Student: How does an antibody grip a site crowded with carboxylates, with a small hydrophobic patch and an arginine among them?

Tutor: It must compensate the charged groups it strips of water while fitting the nonpolar surface. That is the problem posed by the TRAM domain of Thermus thermophilus RimO, the ribosomal protein uS12 methylthiotransferase. Every structure and binding effect here is a computational prediction, not a measurement.

Student: The target sequence is: QRFVGKTLEVLVDELPEPGLAVGRTYRDSPGIDGVVYVETDGTVRVGERIPVRILRADTYDLHGVQA

The starting antibody Fv, our first reference, is: VH: QVQLLESGGGLVQPGGSLRLSCAASGFTFGDYAMSWVRQAPGKGLEWVSGINGDGSSTYYADSVKGRFTISRDNSKNTLYLQMNSLRAEDTAVYYCARDLVKYRPPGILFYWGQGTLVTVSS VL: QSVLTQPPSASGTPGQRVTISCSGSSSNIGRNSVSWYQQLPGTAPKLLIYKDDMKRSGVPDRFSGSKSGTSASLAISGLQSEDEADYYCSATDNILNGVVFGGGTKLTVL

This is the structural model for those sequences.
Amino acid sequence: QRFVGKTLEVLVDELPEPGLAVGRTYRDSPGIDGVVYVETDGTVRVGERIPVRILRADTYDLHGVQA
Amino acid sequence: QVQLLESGGGLVQPGGSLRLSCAASGFTFGDYAMSWVRQAPGKGLEWVSGINGDGSSTYYADSVKGRFTISRDNSKNTLYLQMNSLRAEDTAVYYCARDLVKYRPPGILFYWGQGTLVTVSS
Amino acid sequence: QSVLTQPPSASGTPGQRVTISCSGSSSNIGRNSVSWYQQLPGTAPKLLIYKDDMKRSGVPDRFSGSKSGTSASLAISGLQSEDEADYYCSATDNILNGVVFGGGTKLTVL
């Protein structure tokens, strides 16, 4: 997808478990629920904006690693 | 702590109706898509229905379309499945499950309840 | 009957590596990520692997997932008796607008 390989700023919405953050980018359209699954080192907090290198995309979502 | 607790299962005759409920706690209920997944005795998992976070979009497996209605009441943190025109093949444990997403079709079921048994038998 | 195809059974002895295959199509695995669920006898399923290869917290390192084209694989290295369970693959299907599951694989540890 056009975002793969880019670093995007992700607003962290939830930390479902250690090592995983789920959030969104400012590029998401209102009313569209595309999320970014982020592999983290465990120091991230809800509400934090973090840089994420995008590794993969599917129909709705992105997957990346905290940069 | 995310918790999902199904209720409303029981014995019902073919052609009957039953309403399942799933009480949710530990998260902002309206922020997440939800699903019902069923498992007939000794059989595999079958996704039944899904609903987005505000309830504006609903999705159904072909096997239940027209007979089952998924809904939610976000003020009560409760997901529902209204099952009408029940058939023997609807006999299963019904699980409530939560995705991590709000508005797209459900895909990854991070949290599951313990299930409620529905038996459709004469 | 199931949209995704899995072998109905698999087996191994402690310490061995086993794999469980999952075959789908362009409308599901080909376009969307694969998840794997473990179901121990008498319990609800638990998400084990998501986004093709990411492990849930608490899942041992011996579990791994992979995907190629329209097929996916769950591998368990260093097989242990507690790994005896049913395993299901799943993905979103873009035609059905819903979740599809494999038929399940019963793993026996001998």
């Amino acid at each position: 997808q056009r975002f793969v390989g880019k670093t995007l700023e992700v607003l962290v919405d939830e930390l479902p478990e250690p090592g995983l953050a789920v959030g969104r980018t400012y590029r998401d359209s209102p009313g569209i629920d595309g999320v970014v699954y982020v592999e983290t080192d465990g120091t991230v907090r809800v509400g934090e904006r973090i840089p994420v290198r995008i590794l993969r995309a599917d129909t709705y979502d992105l997957h990346g690693v905290q940069a | 702590q995310v918790q999902l607790l199904e209720s409303g299962g029981g014995l019902v005759q073919p052609g009957g109706s039953l309403r399942l409920s799933c009480a949710a706690s530990g998260f902002t209920f309206g922020d997440y898509a939800m699903s019902w997944v069923r498992q007939a005795p000794g059989k595999g998992l079958e996704w039944v229905s899904g609903i987005n976070g505000d309830g504006s979009s609903t999705y159904y497996a072909d096997s239940v379309k027209g007979r089952f209605t998924i809904s939610r009441d976000n003020s009560k943190n409760t997901l529902y499945l209204q099952m009408n025109s029940l058939r023997a093949e609807d006999t299963a444990v019904y699980y409530c499950a939560r995705d991590l997403v709000k508005y797209r079709p459900p895909g990854i079921l991070f949290y599951w309840g313990q299930g409620t048994l529905v038996t459709v038998s004469s | 009957q199931s949209v995704l195809t899995q072998p109905p059974s698999a087996s191994g002895t402690p310490g061995q590596r086993v794999t469980i295959s999952c075959s789908g199509s362009s409308s599901n695995i080909g376009r969307n990520s694969v998840s794997w669920y473990q179901q121990l006898p008498g319990t609800a399923p638990k998400l084990l692997i998501y986004k093709d290869d990411m492990k849930r917290s608490g899942v041992p390192d011996r579990f791994s997932g992979s995907k190629s084209g329209t097929s996916a694989s769950l591998a368990i290295s260093g097989l242990q008796s507690e790994d005896e369970a049913d395993y299901y693959c799943s993905a979103t299907d873009n035609i059905l607008n819903g979740v599809v599951f494999g038929g399940g694989t019963k793993l026996t540890v001998l």

Numbering runs sequentially along each chain. True or false: light Ser57His is predicted to favor binding.

Tutor: False; predicted binding is about the same. Histidine adds packing on the target's Pro18 and keeps the hydrogen bond to its Glu17, which uses the binder's backbone. The reference stays.

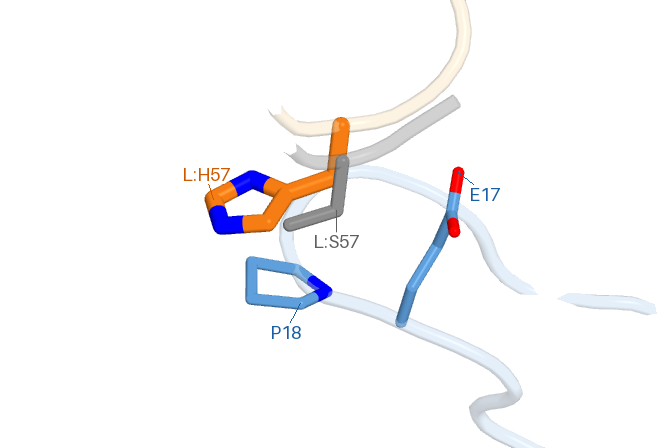
Light Ser57His beside target Glu17 and Pro18, with the old side chain gray, the new one orange and target residues blue. In every panel, a dashed line is a polar contact in that particular model; the discussion ignores those that don't recur across predictions.

Student: Is light Asn32Arg + light Arg56His a predicted gain, loss or neutral change?

Tutor: A large loss, with no reliable pose. Asn32 hydrogen-bonds to the target's Thr59, and light Arg56 pairs with its Glu17. Losing either could matter.

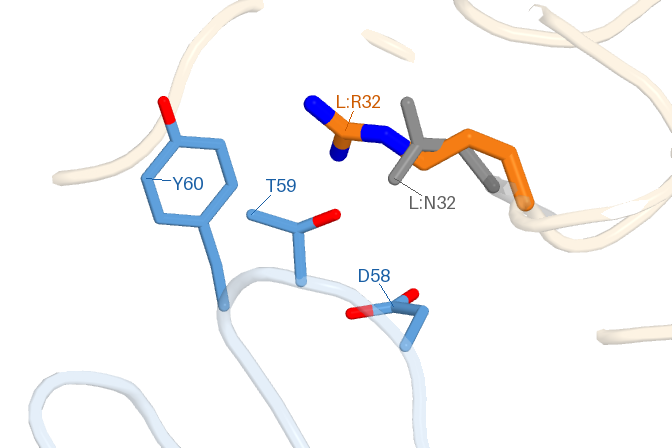
Light Asn32Arg with target Asp58, Thr59 and Tyr60.

Student: Is heavy Pro105Arg harmful or helpful in the model?

Tutor: Very helpful, and it becomes the reference. Arginine packs on the target's Tyr60, as proline does. Elsewhere, heavy Val101 gains packing on target Val22 and Tyr37, and heavy Lys102 gains a backbone hydrogen bond to target Glu14, though heavy Arg98 loses its salt bridge there. Removing proline's rigid ring may let the CDR-H3 loop settle differently.

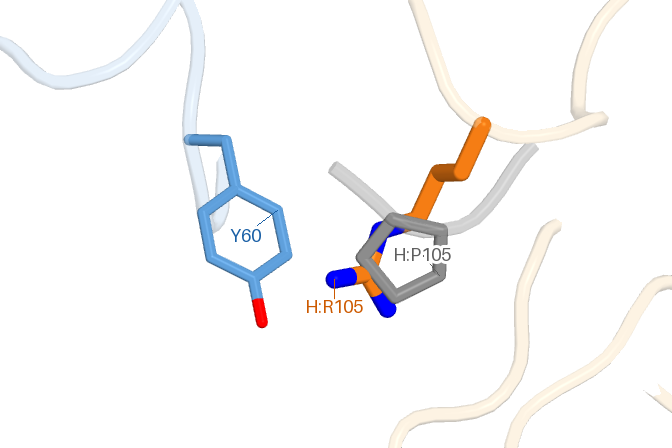
Heavy Pro105Arg with target Tyr60.

Student: Does heavy Arg104Gly + light Arg56Asn sacrifice predicted binding strength?

Tutor: Yes, heavily, and the placement becomes uncertain. Arg104 lies against the target's Val35 and pairs with its Asp61, while light Arg56 now only grazes its Glu17. That makes the glycine the likelier cause.

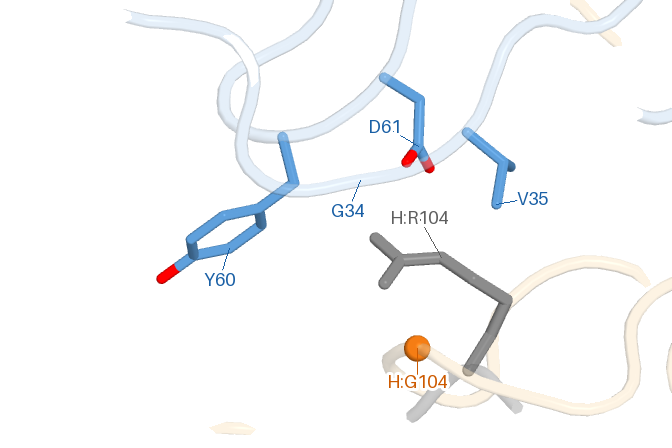
Heavy Arg104Gly with target Val35, Tyr60 and Asp61.

Student: How does heavy Arg105Pro + light Met54Arg affect the computed favorability of binding?

Tutor: It falls sharply, with no dependable pose. Restoring proline undoes the earlier gain, and arginine puts a charge where methionine nestles against the target's Leu20, Glu39 and His63. Both may contribute.

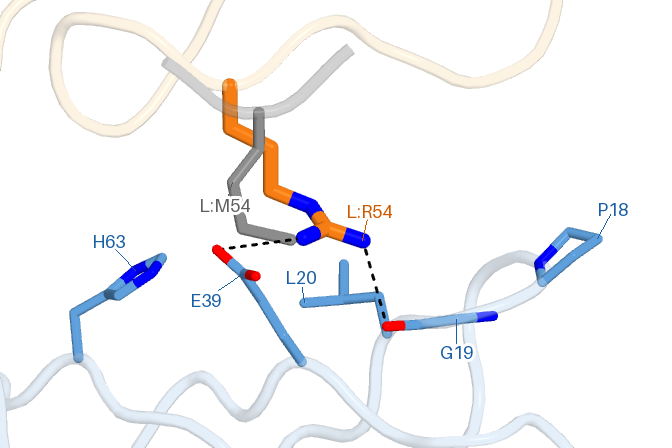
Light Met54Arg with target Leu20, Glu39 and His63.

Student: Can I order heavy Leu100Met + light Met54Phe without expecting to lose binding?

Tutor: No, predicted binding drops steeply and the pose is unresolved. Leu100 only skims the target's Pro16, Leu20 and Tyr37. Phenylalanine may be too rigid for methionine's niche, but neither substitution is tested alone.

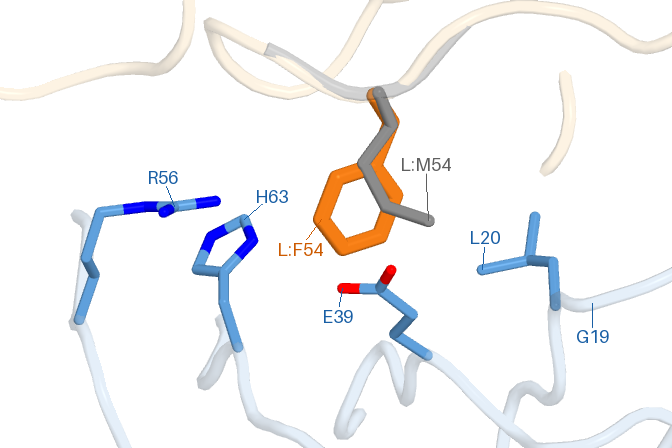
Light Met54Phe with target Leu20, Glu39 and His63.

Student: True or false: heavy Val101Leu + light Ser33Ala would favor binding in the model.

Tutor: False; it is strongly disfavored. Leucine keeps the target's Tyr37 but loses its Val22, and heavy Lys102's bond to target Glu14 disappears. Serine and alanine both just brush target Asp58, so I suspect the longer leucine displaces the heavy loop.

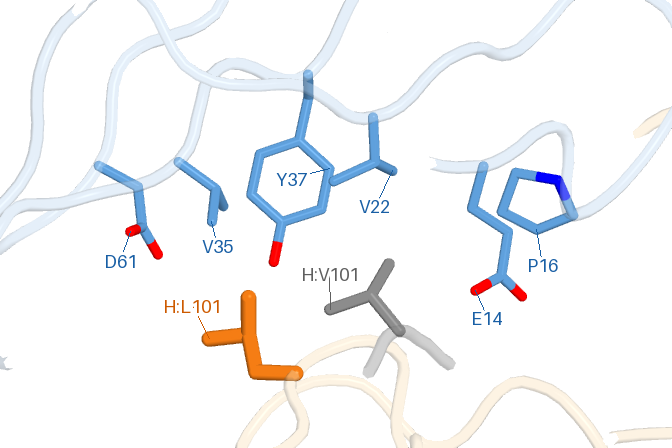
Heavy Val101Leu with target Val22, Val35 and Tyr37.

Student: How would you label light Arg31Gln + light Lys51Met: predicted gain, loss or neutral?

Tutor: Loss. Methionine preserves lysine's packing on the target's Tyr37 and His63 but cannot form its salt bridge to target Asp58. Position 31 also loses its backbone bond to target Thr59, so charge may be only part of the explanation.

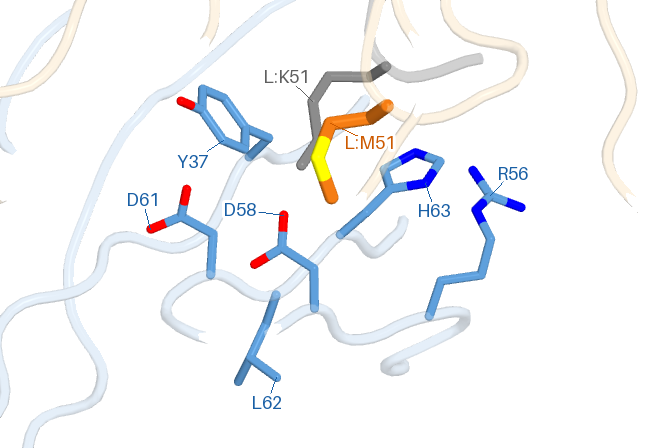
Light Lys51Met with target Tyr37, Asp58 and His63.

Student: Would light Asn32Asp + light Tyr50Phe be expected to help or harm the complex?

Tutor: Harm it greatly. Aspartate loses asparagine's hydrogen bonds to the target's Thr59 and brings negative charge toward an acidic loop. Phenylalanine, in the framework, still touches target Leu20 but lacks the hydroxyl that bonds to target Glu17.

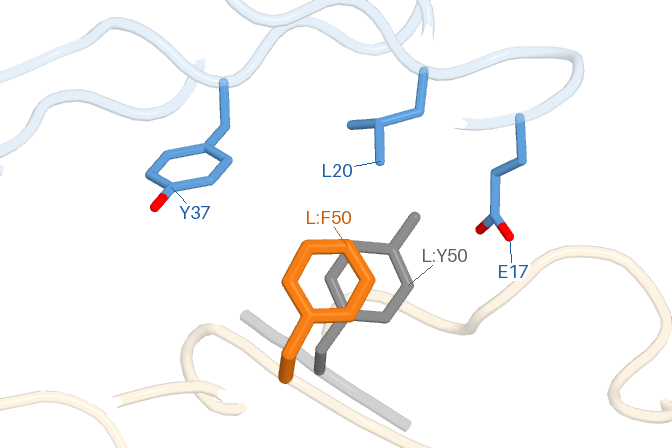
Light Tyr50Phe with target Glu17, Leu20 and Tyr37.

Student: Does heavy Lys102Tyr + heavy Arg105Trp cost any predicted strength?

Tutor: Yes, a great deal, and no convincing pose emerges. Bulky aromatics replace flexible cations that rest on the target's Glu14 and Tyr60. Crowding or lost charge could be responsible.

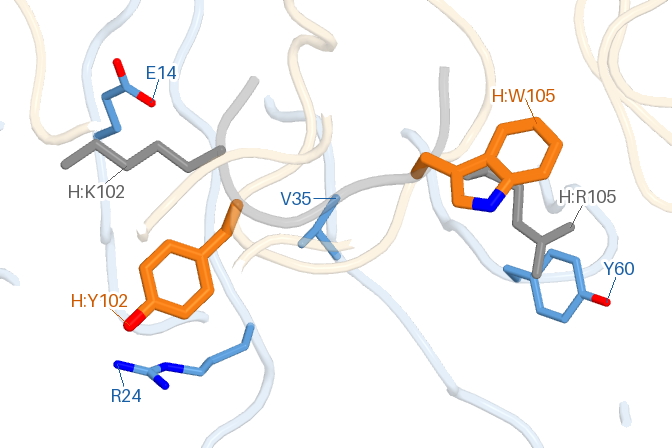
Heavy Lys102Tyr + heavy Arg105Trp with target Glu14 and Tyr60.

Student: What happens to the computed favorability of binding with light Lys51Arg + light Ser57Asp?

Tutor: It goes up, and both substitutions join the reference. Arginine keeps lysine's packing and salt bridge to target Asp58 and adds a hydrogen bond to target His63, despite the like charge of target Arg56 nearby. Aspartate keeps the backbone bond to target Glu17 and adds packing on target Pro18. Histidine makes that same Pro18 contact without benefit, which hints at arginine as the cause without proving it.

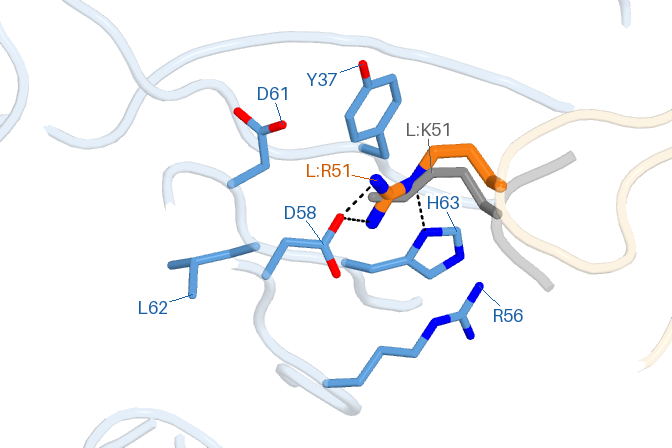
Light Lys51Arg with target Tyr37, Arg56, Asp58 and His63.

Student: Could I order heavy Lys102Asn + heavy Arg104Glu and expect binding to hold?

Tutor: No, predicted binding falls far, without a trustworthy pose. Lysine's charge disappears beside the target's Glu14, and glutamate replaces the arginine paired with its Asp61, plausibly turning attraction into repulsion.

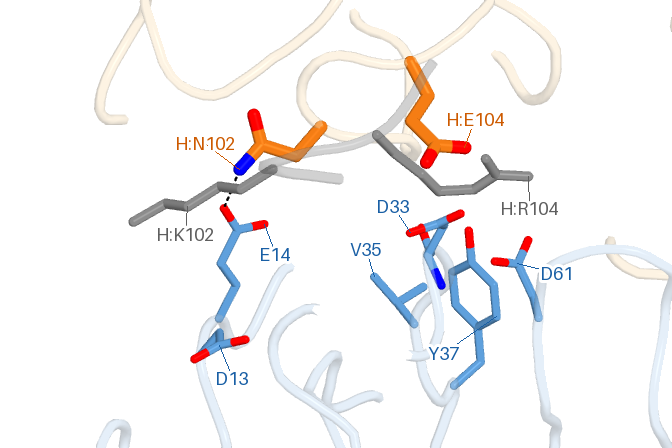
Heavy Arg104Glu + heavy Lys102Asn with target Glu14, Asp33 and Asp61.

Student: True or false: light Ser33His + light Asp57Trp should favor binding in the prediction.

Tutor: False; it fares far worse, and the model cannot place it reliably. Larger rings replace serine near the target's Asp58 and aspartate beside its Glu17 and Pro18. Position 57 tolerates histidine, so any crowding may come from tryptophan's extra bulk or from position 33.

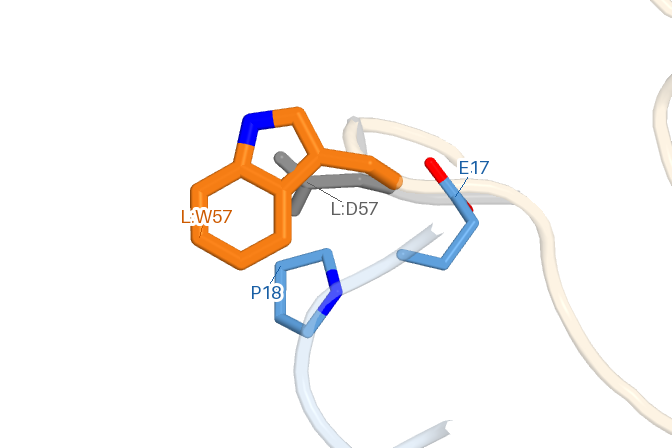
Light Asp57Trp, laid onto the reference pose, with target Glu17 and Pro18.

Student: Predicted gain, loss or neutral for heavy Tyr103Gly + light Asp53Tyr?

Tutor: Gain, and both enter the reference. Light 53 trades a salt bridge with the target's Arg56 for hydrogen bonds to its Glu39, Arg56 and His63, plus packing on the first two. Tyrosine's ring and hydroxyl seem suited to this mixed-charge patch. Heavy 103 has no lasting target contact before or after, though glycine could help through loop flexibility.

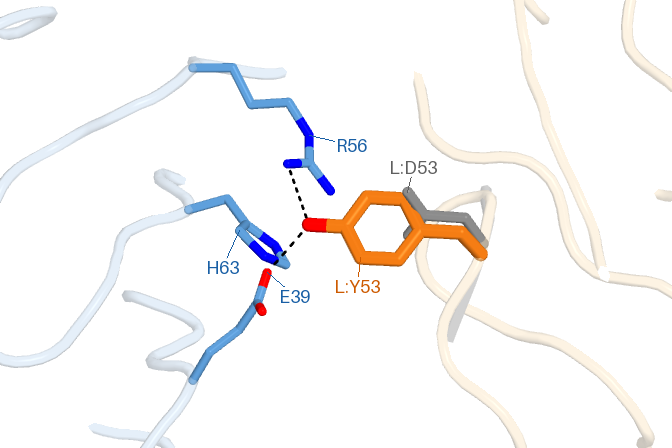
Light Asp53Tyr with target Glu39, Arg56 and His63.

Student: Is heavy Tyr32Arg + light Arg51His modelled as helpful or harmful?

Tutor: Very harmful. Heavy 32 exchanges a hydrogen bond for a salt bridge with the target's Glu14. However, histidine loses the salt bridge to target Asp58 and the hydrogen bond to target His63, and light Tyr53 lets go of target Arg56. Those losses probably outweigh the new pairing.

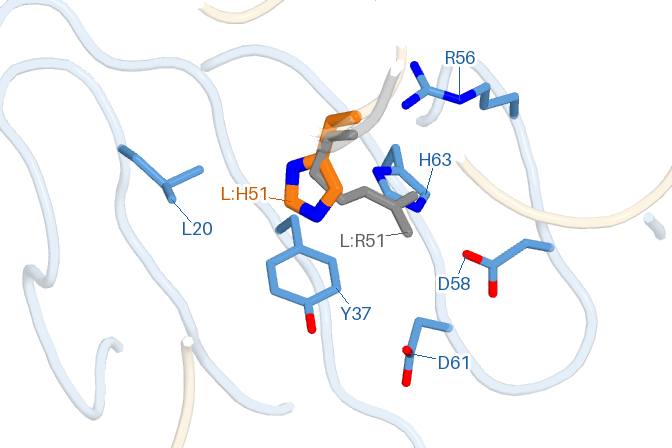
Light Arg51His with target Arg56, Asp58 and His63.

Student: Does light Tyr53Arg + light Arg56Tyr give up predicted binding strength?

Tutor: Yes, severely, leaving the pose in doubt. Arginine replaces tyrosine's network and would face the target's own Arg56, so repulsion is plausible. Light Arg56 hardly reaches target Glu17, yet every design replacing it fares badly, always alongside another substitution.

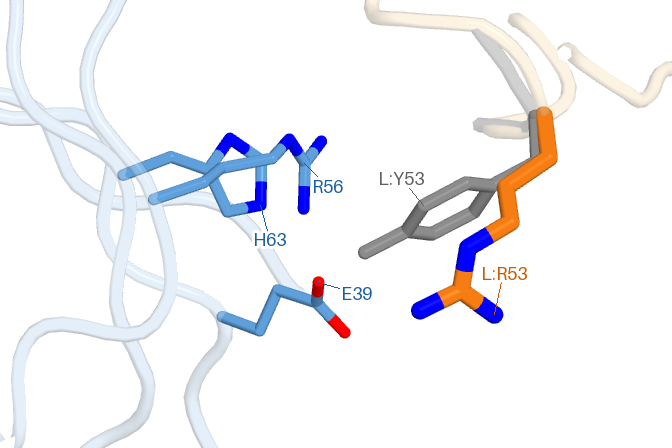
Light Tyr53Arg, laid onto the reference pose, with target Glu39, Arg56 and His63.

Student: Which design is best overall?

Tutor: The one carrying heavy Tyr103Gly + heavy Pro105Arg + light Lys51Arg + light Asp53Tyr + light Ser57Asp. It is predicted to bind far better than the start, with a confidently modelled interface.

Its sequence is: VH: QVQLLESGGGLVQPGGSLRLSCAASGFTFGDYAMSWVRQAPGKGLEWVSGINGDGSSTYYADSVKGRFTISRDNSKNTLYLQMNSLRAEDTAVYYCARDLVKGRRPGILFYWGQGTLVTVSS VL: QSVLTQPPSASGTPGQRVTISCSGSSSNIGRNSVSWYQQLPGTAPKLLIYRDYMKRDGVPDRFSGSKSGTSASLAISGLQSEDEADYYCSATDNILNGVVFGGGTKLTVL

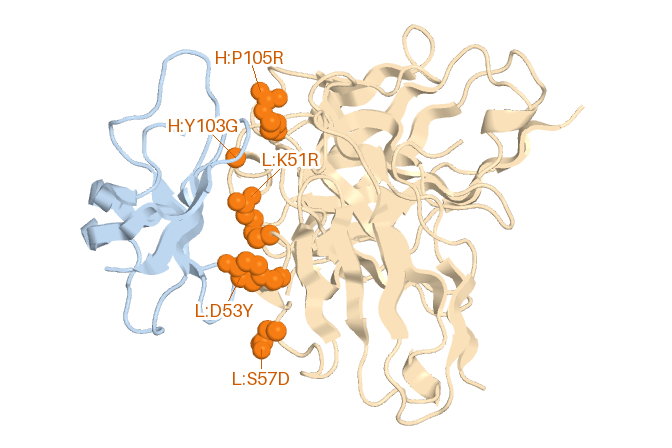
The final complex, with the target pale blue, the binder pale orange and side chains that differ from the start as orange spheres.

Student: So what does this target want from a binder?

Tutor: The predictions favor long cations near its carboxylates: light Arg51 at target Asp58, and heavy Arg104, which now pairs with target Asp33. They favor arginine over proline at heavy 105, against target Tyr60. The hydrophobic patch seems to suit compact heavy Val101 on target Val22 and Tyr37, with light Tyr50 and flexible light Met54 on target Leu20. Hydrogen bonds come from light Asn32 to target Thr59, heavy Lys102's backbone to target Glu14, and light Tyr53 to target Glu39, Arg56 and His63.

The predictions discourage removing those cations, facing target acids with more acid, and enlarging the snug hydrophobic side chains. Most of this rests on paired substitutions, so individual preferences remain inferences.